A nanobody against NIF3, substitution by substitution

A tyrosine stood out at the site we will be looking at, on a strand of the target next to a helix rich in nonpolar side chains. The target was NGG1p interacting factor NIF3, and the binder was a nanobody. Every structure and binding effect described here was computed rather than measured.

The target sequence: MEQIVKLIVAVPEAHEEKVRLALGKAGAGRIGNYDYCSFVYKGVGHYRPLEGTKPFIGEHGAIADVAEVHIATVCFVSDLPRVLAAMREAHPYEEIAYDIIPLRNHEFAHLVPRKNNNGKKHNGKKP

The starting nanobody: QVQLQESGGGLVQPGGSLRLSCAASGTSIINAPLGWYRQAPGKERELVASIVSEEIIYYAESVEGRFTISRDNVKNTLYLQMNSLKPEDTAMYYCRDLLKQSWGQGTQVTVSS

Folding the sequences together gives this model.
């Protein structure tokens, strides 16, 4: 199992779908035979734009309180450059708040095997 | 705004080595997701290697085992150590912050006998 990372991206609520879909299209969220896998948390982003910035939301010198979400997804390390480029293109902020966390799932995959559906109707056979 | 300047290219014989440098100015590259790209004549640019963190590094299959990406946060510089060079490594090489849209002028690497 190739190394994966957790990618968490803060995005204003109005742009959640655009960014989430861009990440998936670029290859984030592949878990077995499922793609576009992610989880969204709602919250409030806080920041103060400093002089010389071009904020999408907020005023220089004032703390902004913005309805935002965190989009949490997984990404193979080999896909990460493409996924980050897609994030940048879709995201409205001049500076993106994101986290990339290495995961150790590949070291423990043998302890969480895929469920065996042998003998089910879509398989058509009994063990 | 981060500005990146490539250097260290040159003419080298097959099997030789070069180290490319990418000096950053304007802001720190600590924690920036960075990469090296190359473009051979008549071909599209391709990602050669990227470093998102010291634990998250990618190499294209064509260079894995021969090239090493690294950075020096004190010197604010990204490096590409290129060993066992082959004629097919001949290209213009560019460094880039993976979250930026602009390209520099690059540095030429030519591998020929």
């Amino acid at each position: 199992m190739e190394q994966i990372v957790k990618l968490i991206v803060a995005v204003p609520e109005a742009h959640e779908e655009k960014v989430r879909l861009a990440l998936g299209k670029a290859g984030a969220g592949r878990i077995g035979n499922y793609d576009y896998c992610s989880f969204v948390y709602k919250g409030v982003g806080h920041y103060r734009p400093l002089e010389g910035t071009k904020p999408f939301i907020g005023e220089h010198g004032a703390i902004a309180d913005v309805a935002e979400v965190h989009i949490a997804t997984v990404c193979f390390v080999s896909d990460l450059p493409r996924v980050l480029a897609a994030m940048r293109e879709a995201h409205p902020y001049e500076e993106i708040a994101y986290d990339i966390i290495p995961l150790r799932n590949h070291e423990f995959a043998h302890l969480v095997p895929r469920k065996n559906n042998n003998g089910k109707k879509h398989n058509g056979k009994k063990p | 705004q981060v500005q990146l300047q490539e250097s260290g290219g040159g003419l080298v014989q097959p099997g030789g080595s070069l180290r490319l440098s990418c000096a950053a100015s304007g802001t720190s590259i600590i924690n920036a997701p960075l990469g090296w790209y190359r473009q051979a004549p008549g071909k599209e640019r391709e990602l050669v290697a990227s470093i998102v963190s010291e634990e998250i590094i990618y190499y294209a299959e064509s260079v894995e085992g021969r090239f090493t990406i690294s950075r020096d946060n004190v010197k604010n510089t990204l490096y590409l150590q290129m060993n066992s060079l082959k004629p097919e490594d001949t290209a213009m090489y560019y460094c880039r912050d993976l979250l930026k849209q602009s390209w520099g002028q690059g540095t030429q690497v030519t591998v020929s006998s």

Numbering runs sequentially along each chain and follows no antibody scheme. Our tyrosine was target Tyr98, and the binder's CDR3 met it with Leu99, which also touched target Leu84. So did Pro33 of CDR1, while framework Leu47 and CDR3 Leu98 rested on target Pro81. From CDR2, Val52 lay against target Leu80 and Ile100, Ile56 against target Val5, Val77 and Pro102, and Tyr58 against target Ser78. This design was the first baseline, meaning the best design so far.

Variant 1. The computed verdict on Ile56Lys + Leu98Val was reduced binding. The variant could not be placed reliably, so its contacts were unknown. Lysine may have brought an unwelcome charge to target Val5, Val77 and Pro102, or valine may have fallen short of target Pro81, but the two effects could not be separated.

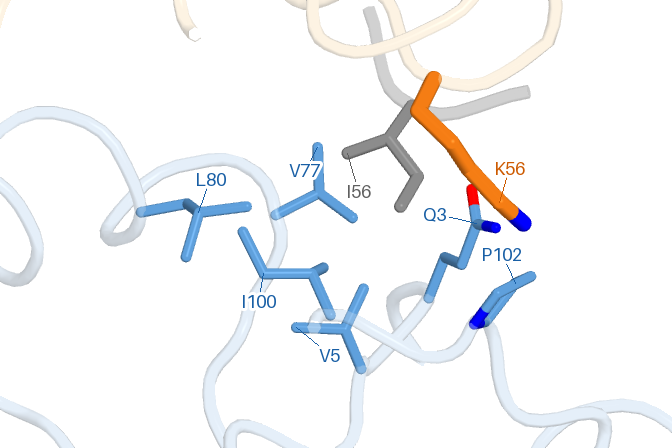
Ile56Lys is laid onto the earlier pose near target Val5, Val77 and Pro102, with the old side chain gray, the new one orange and target residues blue. Throughout, dashed lines are the polar contacts of just the one model drawn; some don't hold up in repeat predictions, and the text doesn't count them.

Variant 2. Incorporating Ile56Trp was predicted to reduce affinity. Tryptophan kept this CDR2 position hydrophobic, yet no dependable pose emerged. Its broad ring was perhaps too large for the nonpolar patch that isoleucine had covered.

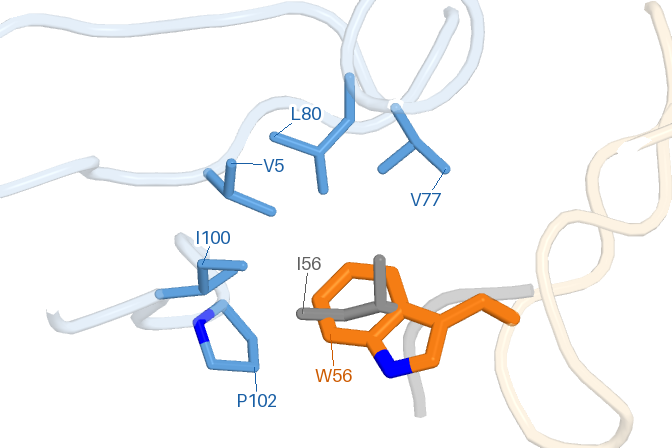
Ile56Trp is shown with target Val5, Val77, Leu80, Ile100 and Pro102.

Variant 3. If the binder took on Ile56Val + Tyr58Asn, its engagement was expected to be impaired. Both CDR2 side chains became smaller, and the placement was uncertain. Less surface against target Val5, Val77 and Pro102, or the loss of the ring on target Ser78, could have been responsible.

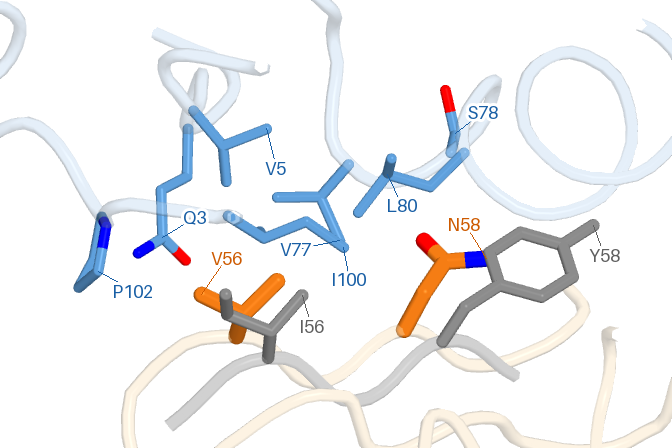
Ile56Val + Tyr58Asn is shown near target Val5, Val77, Ser78 and Pro102.

Variant 4. For Lys100Tyr, the predicted binding outlook was positive. The CDR3 lysine had held no lasting contact, whereas tyrosine formed a hydrogen bond to target Glu95. Binder Gln101 also settled on target Ala85, while binder Leu99 let go of target Leu84. You might have expected lysine to suit a glutamate, but the stiffer tyrosine may have presented its donor more reliably. This variant became the baseline.

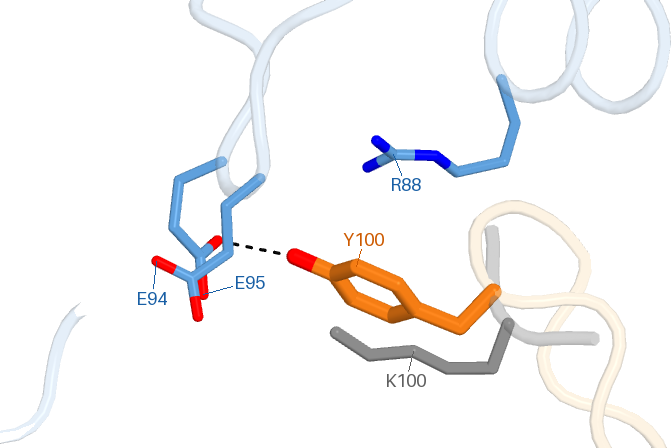
Lys100Tyr is shown with target Arg88, Glu94 and Glu95.

Variant 5. When Val52Ile was modeled, the complex was destabilized. Both side chains met target Leu80 and Ile100 from CDR2, so the contacts did not explain the loss. Possibly there was little room for another carbon.

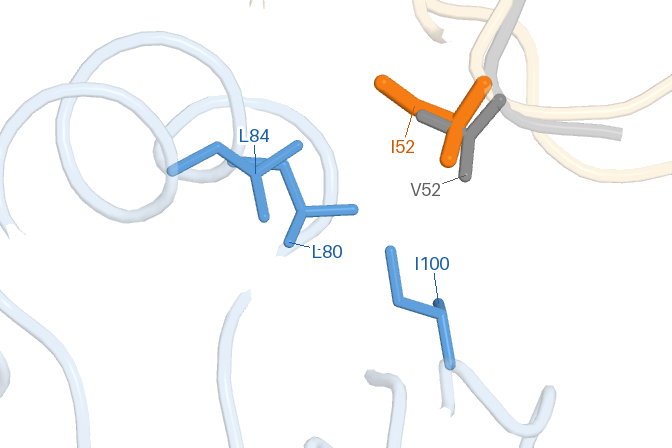
Val52Ile is shown with target Leu80, Leu84 and Ile100.

Variant 6. By the model's reckoning, Tyr58Leu + Leu99Ile made a much weaker binder than the baseline. Binder Tyr58 had rested on target Ser78, and binder Leu99 by now lay against target Arg88 and Tyr98. The variant had no trustworthy pose, and either the missing ring or the shifted branch point could have mattered.

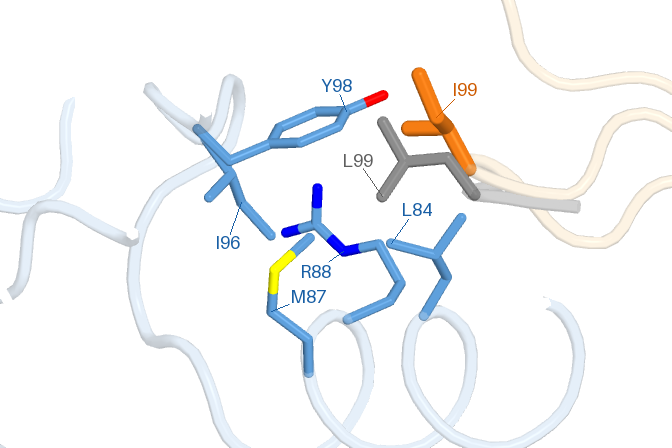
Leu99Ile is laid onto the earlier pose near target Leu84, Met87, Arg88 and Tyr98.

Variant 7. The computed verdict on Tyr100Arg + Gln101Ala was reduced binding. Neither new CDR3 residue held on to the target, so the hydrogen bond to its Glu95 and the packing on its Ala85 disappeared, although binder Leu99 regained target Leu84. The blame could not be divided, but notice that arginine, like lysine before it, formed no stable pair with the glutamate.

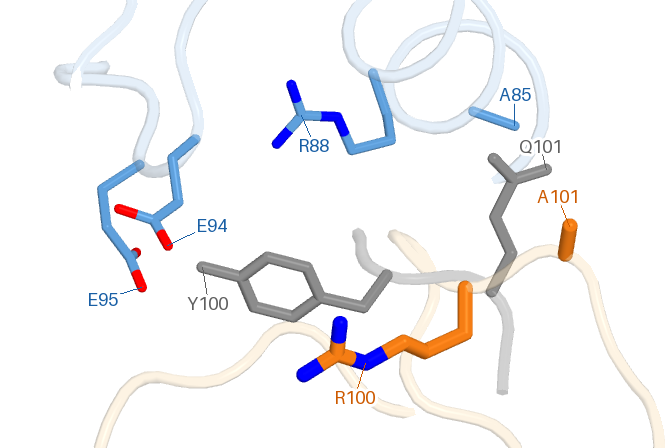
Tyr100Arg + Gln101Ala is shown with target Ala85, Arg88, Glu94 and Glu95.

Variant 8. Incorporating Leu99Phe was predicted to reduce affinity sharply. Leucine had fitted against target Arg88 and Tyr98, and with phenylalanine the binding geometry became uncertain. Those neighbors can suit an aromatic ring in principle, so the likelier problem was its bulk and rigidity.

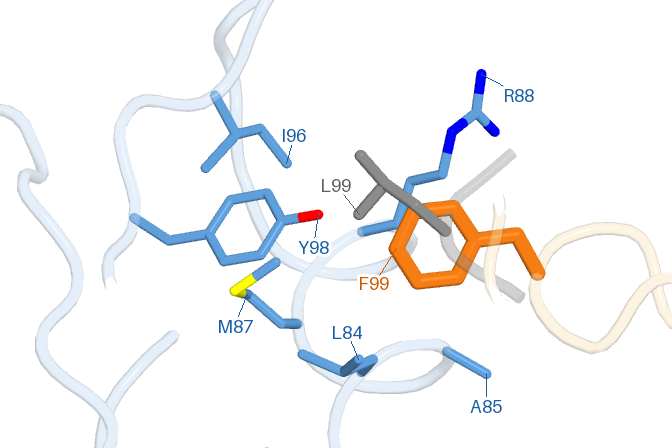
Leu99Phe is shown near target Leu84, Met87, Arg88 and Tyr98.

Variant 9. If the binder took on Glu55Trp + Tyr58Asn, its engagement was expected to be severely impaired. In CDR2, Glu55 had only grazed target Gln3 and Pro102, while Tyr58 had covered target Ser78. No clear arrangement replaced these contacts. Asparagine had now appeared in two losing variants, though never alone.

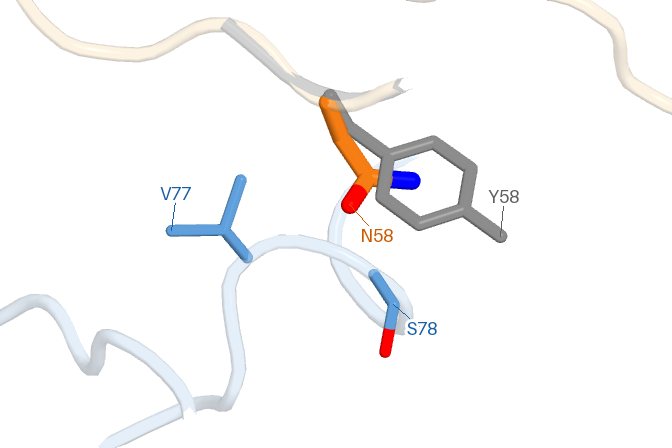
Tyr58Asn is shown with target Val77 and Ser78.

Variant 10. For Ile57Tyr + Leu99Gly, the predicted binding outlook was strongly negative. Ile57 of CDR2 had merely brushed target Val77, whereas glycine removed the whole side chain that had met target Arg88 and Tyr98. That made glycine the natural suspect, but with two substitutions and an unresolved pose it remained an inference.

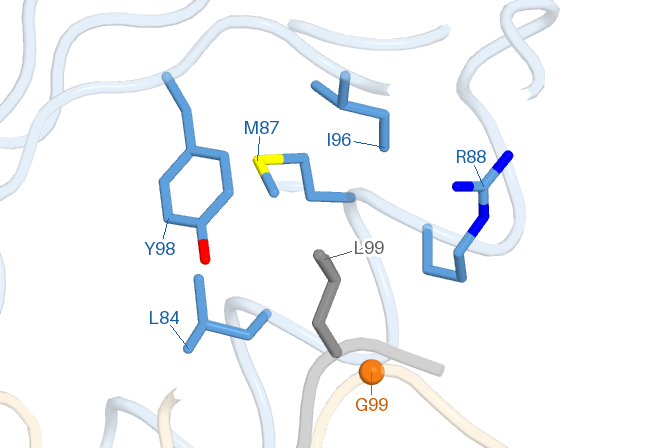
Leu99Gly is laid onto the earlier pose near target Leu84, Met87, Arg88 and Tyr98.

Variant 11. When Ile57Val was modeled, the stability of the complex was essentially unaffected. Valine skimmed target Val77 as isoleucine had, and binder Val52 lost touch with target Leu80 at no evident cost. Such a peripheral side chain could apparently spare a carbon. The substitution was not carried forward.

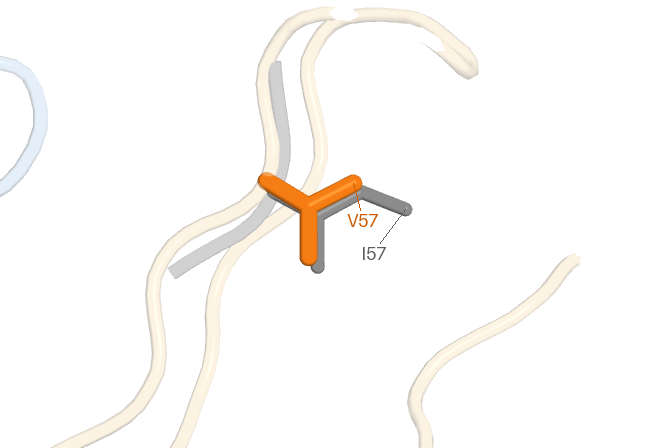
Ile57Val is shown with no target residue close enough to draw.

Variant 12. By the model's reckoning, Leu98Met made a weaker binder than the baseline. Methionine still reached target Pro81 from CDR3, while binder Leu99 gained target Leu84 and binder Val52 lost target Leu80. That same loss had just been tolerated, so the contacts gave no clear explanation. A more flexible side chain may have cost more to hold in place.

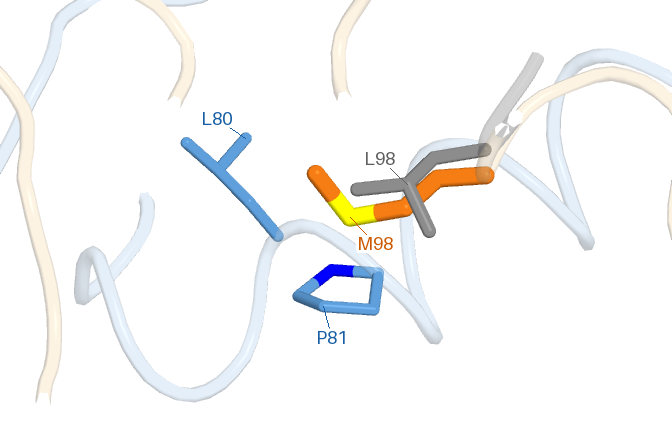
Leu98Met is shown with target Leu80 and Pro81.

Variant 13. The computed verdict on Glu55Gly was greatly reduced binding. The glutamate's faint contact with target Gln3 and Pro102 hardly accounted for this, and the variant found no convincing pose. Glycine frees the backbone, so it may have loosened the CDR2 turn that positioned binder Ile56.

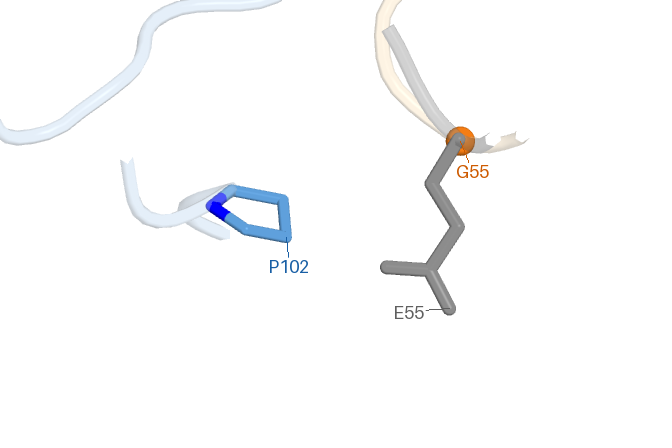
Glu55Gly is shown with target Pro102.

Variant 14. Incorporating Pro33Lys was predicted to reduce affinity steeply. The CDR1 proline had sat on target Leu84, and the lysine variant could not be positioned with any certainty. Trading a compact, rigid ring for a long, charged chain plausibly disturbed both the loop and its nonpolar contact.

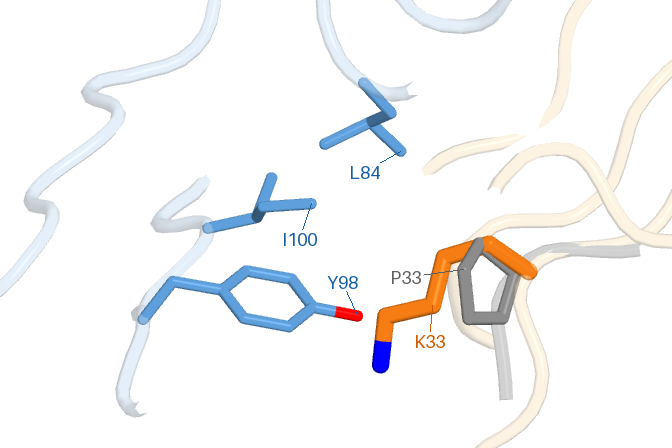
Pro33Lys is shown with target Leu84, Tyr98 and Ile100.

Variant 15. If the binder took on Tyr58Trp + Leu99Val, its engagement was expected to be greatly enhanced. Tryptophan kept target Ser78 and extended to Val77. Valine kept target Tyr98 and exchanged Arg88 for the nonpolar Leu84 and Met87. Binder Pro33 also reached target Tyr98, while binder Val52 left target Leu80. A wider ring in CDR2 and a shorter side chain in CDR3 may have let the surfaces fit more closely, though neither was tried alone. Both joined Lys100Tyr in the baseline.

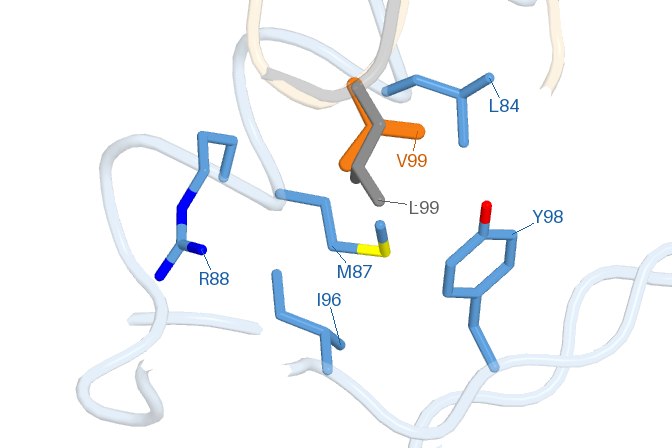
Leu99Val is shown near target Leu84, Met87, Arg88 and Tyr98.

Variant 16. For Ser50Ile, the predicted binding outlook was positive. The small CDR2 serine had made no persistent contact, but isoleucine reached target Val77, Ser78 and Pro81, and binder Pro33 added target Ile100. The larger, nonpolar side chain probably filled unused space against this helical stretch. It was kept in the baseline.

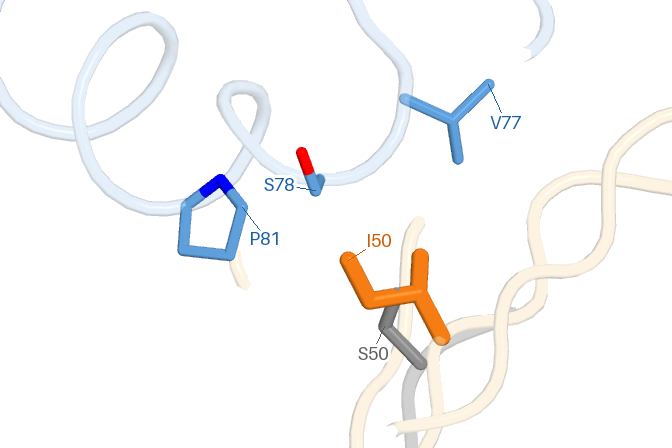
Ser50Ile is shown with target Val77, Ser78 and Pro81.

Variant 17. When Ile56Pro was modeled, the complex was strongly destabilized. Isoleucine had spanned target Val5, Val77, Ile100 and Pro102, and proline held none of them. Binder Glu55 lost the backbone hydrogen bond to target Gln3 and the packing on target Pro102 that it had by then acquired, and binder Ile50 lost target Ser78. Binder Ile57 picked up target Val77 and Pro102 without making up the difference. Proline's constrained backbone probably reshaped the loop.

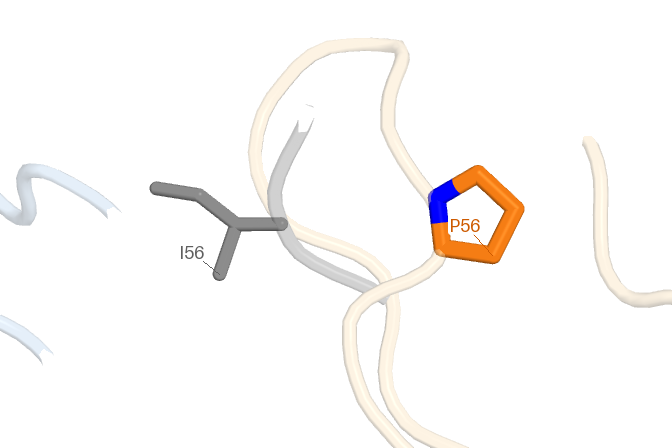
Ile56Pro is shown with the old binder laid onto the new pose and no target residue close enough to draw.

The best design overall was variant 16, carrying Ser50Ile + Tyr58Trp + Leu99Val + Lys100Tyr. It was predicted to bind far better than the starting nanobody, and its interface was modeled with confidence.

The final sequence: QVQLQESGGGLVQPGGSLRLSCAASGTSIINAPLGWYRQAPGKERELVAIIVSEEIIWYAESVEGRFTISRDNVKNTLYLQMNSLKPEDTAMYYCRDLVYQSWGQGTQVTVSS

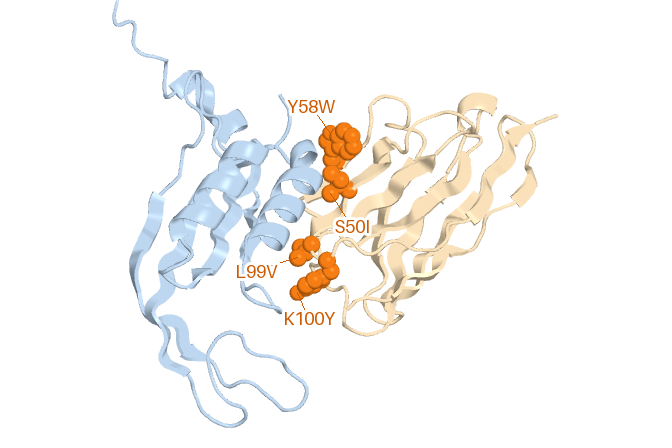
The whole final complex is shown with the target pale blue, the binder pale orange and the side chains that differ from the start as orange spheres.

So what did this target want from a binder? The predictions favored closely fitted nonpolar side chains across its helix and neighboring strands. In CDR2, that meant Ile50 and Trp58 over target Val77 and Ser78, Val52 on target Ile100, and Ile56 across the patch around target Val5 and Pro102. Binder Leu47 and Leu98 covered target Pro81, while the compact binder residues Pro33 and Val99 shared target Leu84 and Tyr98. The support for Trp58 and Val99 applied to them as a pair. At the polar edge, the predictions favored binder Tyr100, lying on target Arg88 and hydrogen bonding to target Glu95, with binder Gln101 on target Ala85 and the backbone of binder Glu55 bonded to target Gln3.

The predictions argued against large rings at binder positions 56 and 99, lysine at 33, and even the mild changes to isoleucine at 52 or methionine at 98. They also strongly disfavored glycine at 55 and proline at 56, which suggested preserving the shape of CDR2 while adding nonpolar surface where there was still room for it.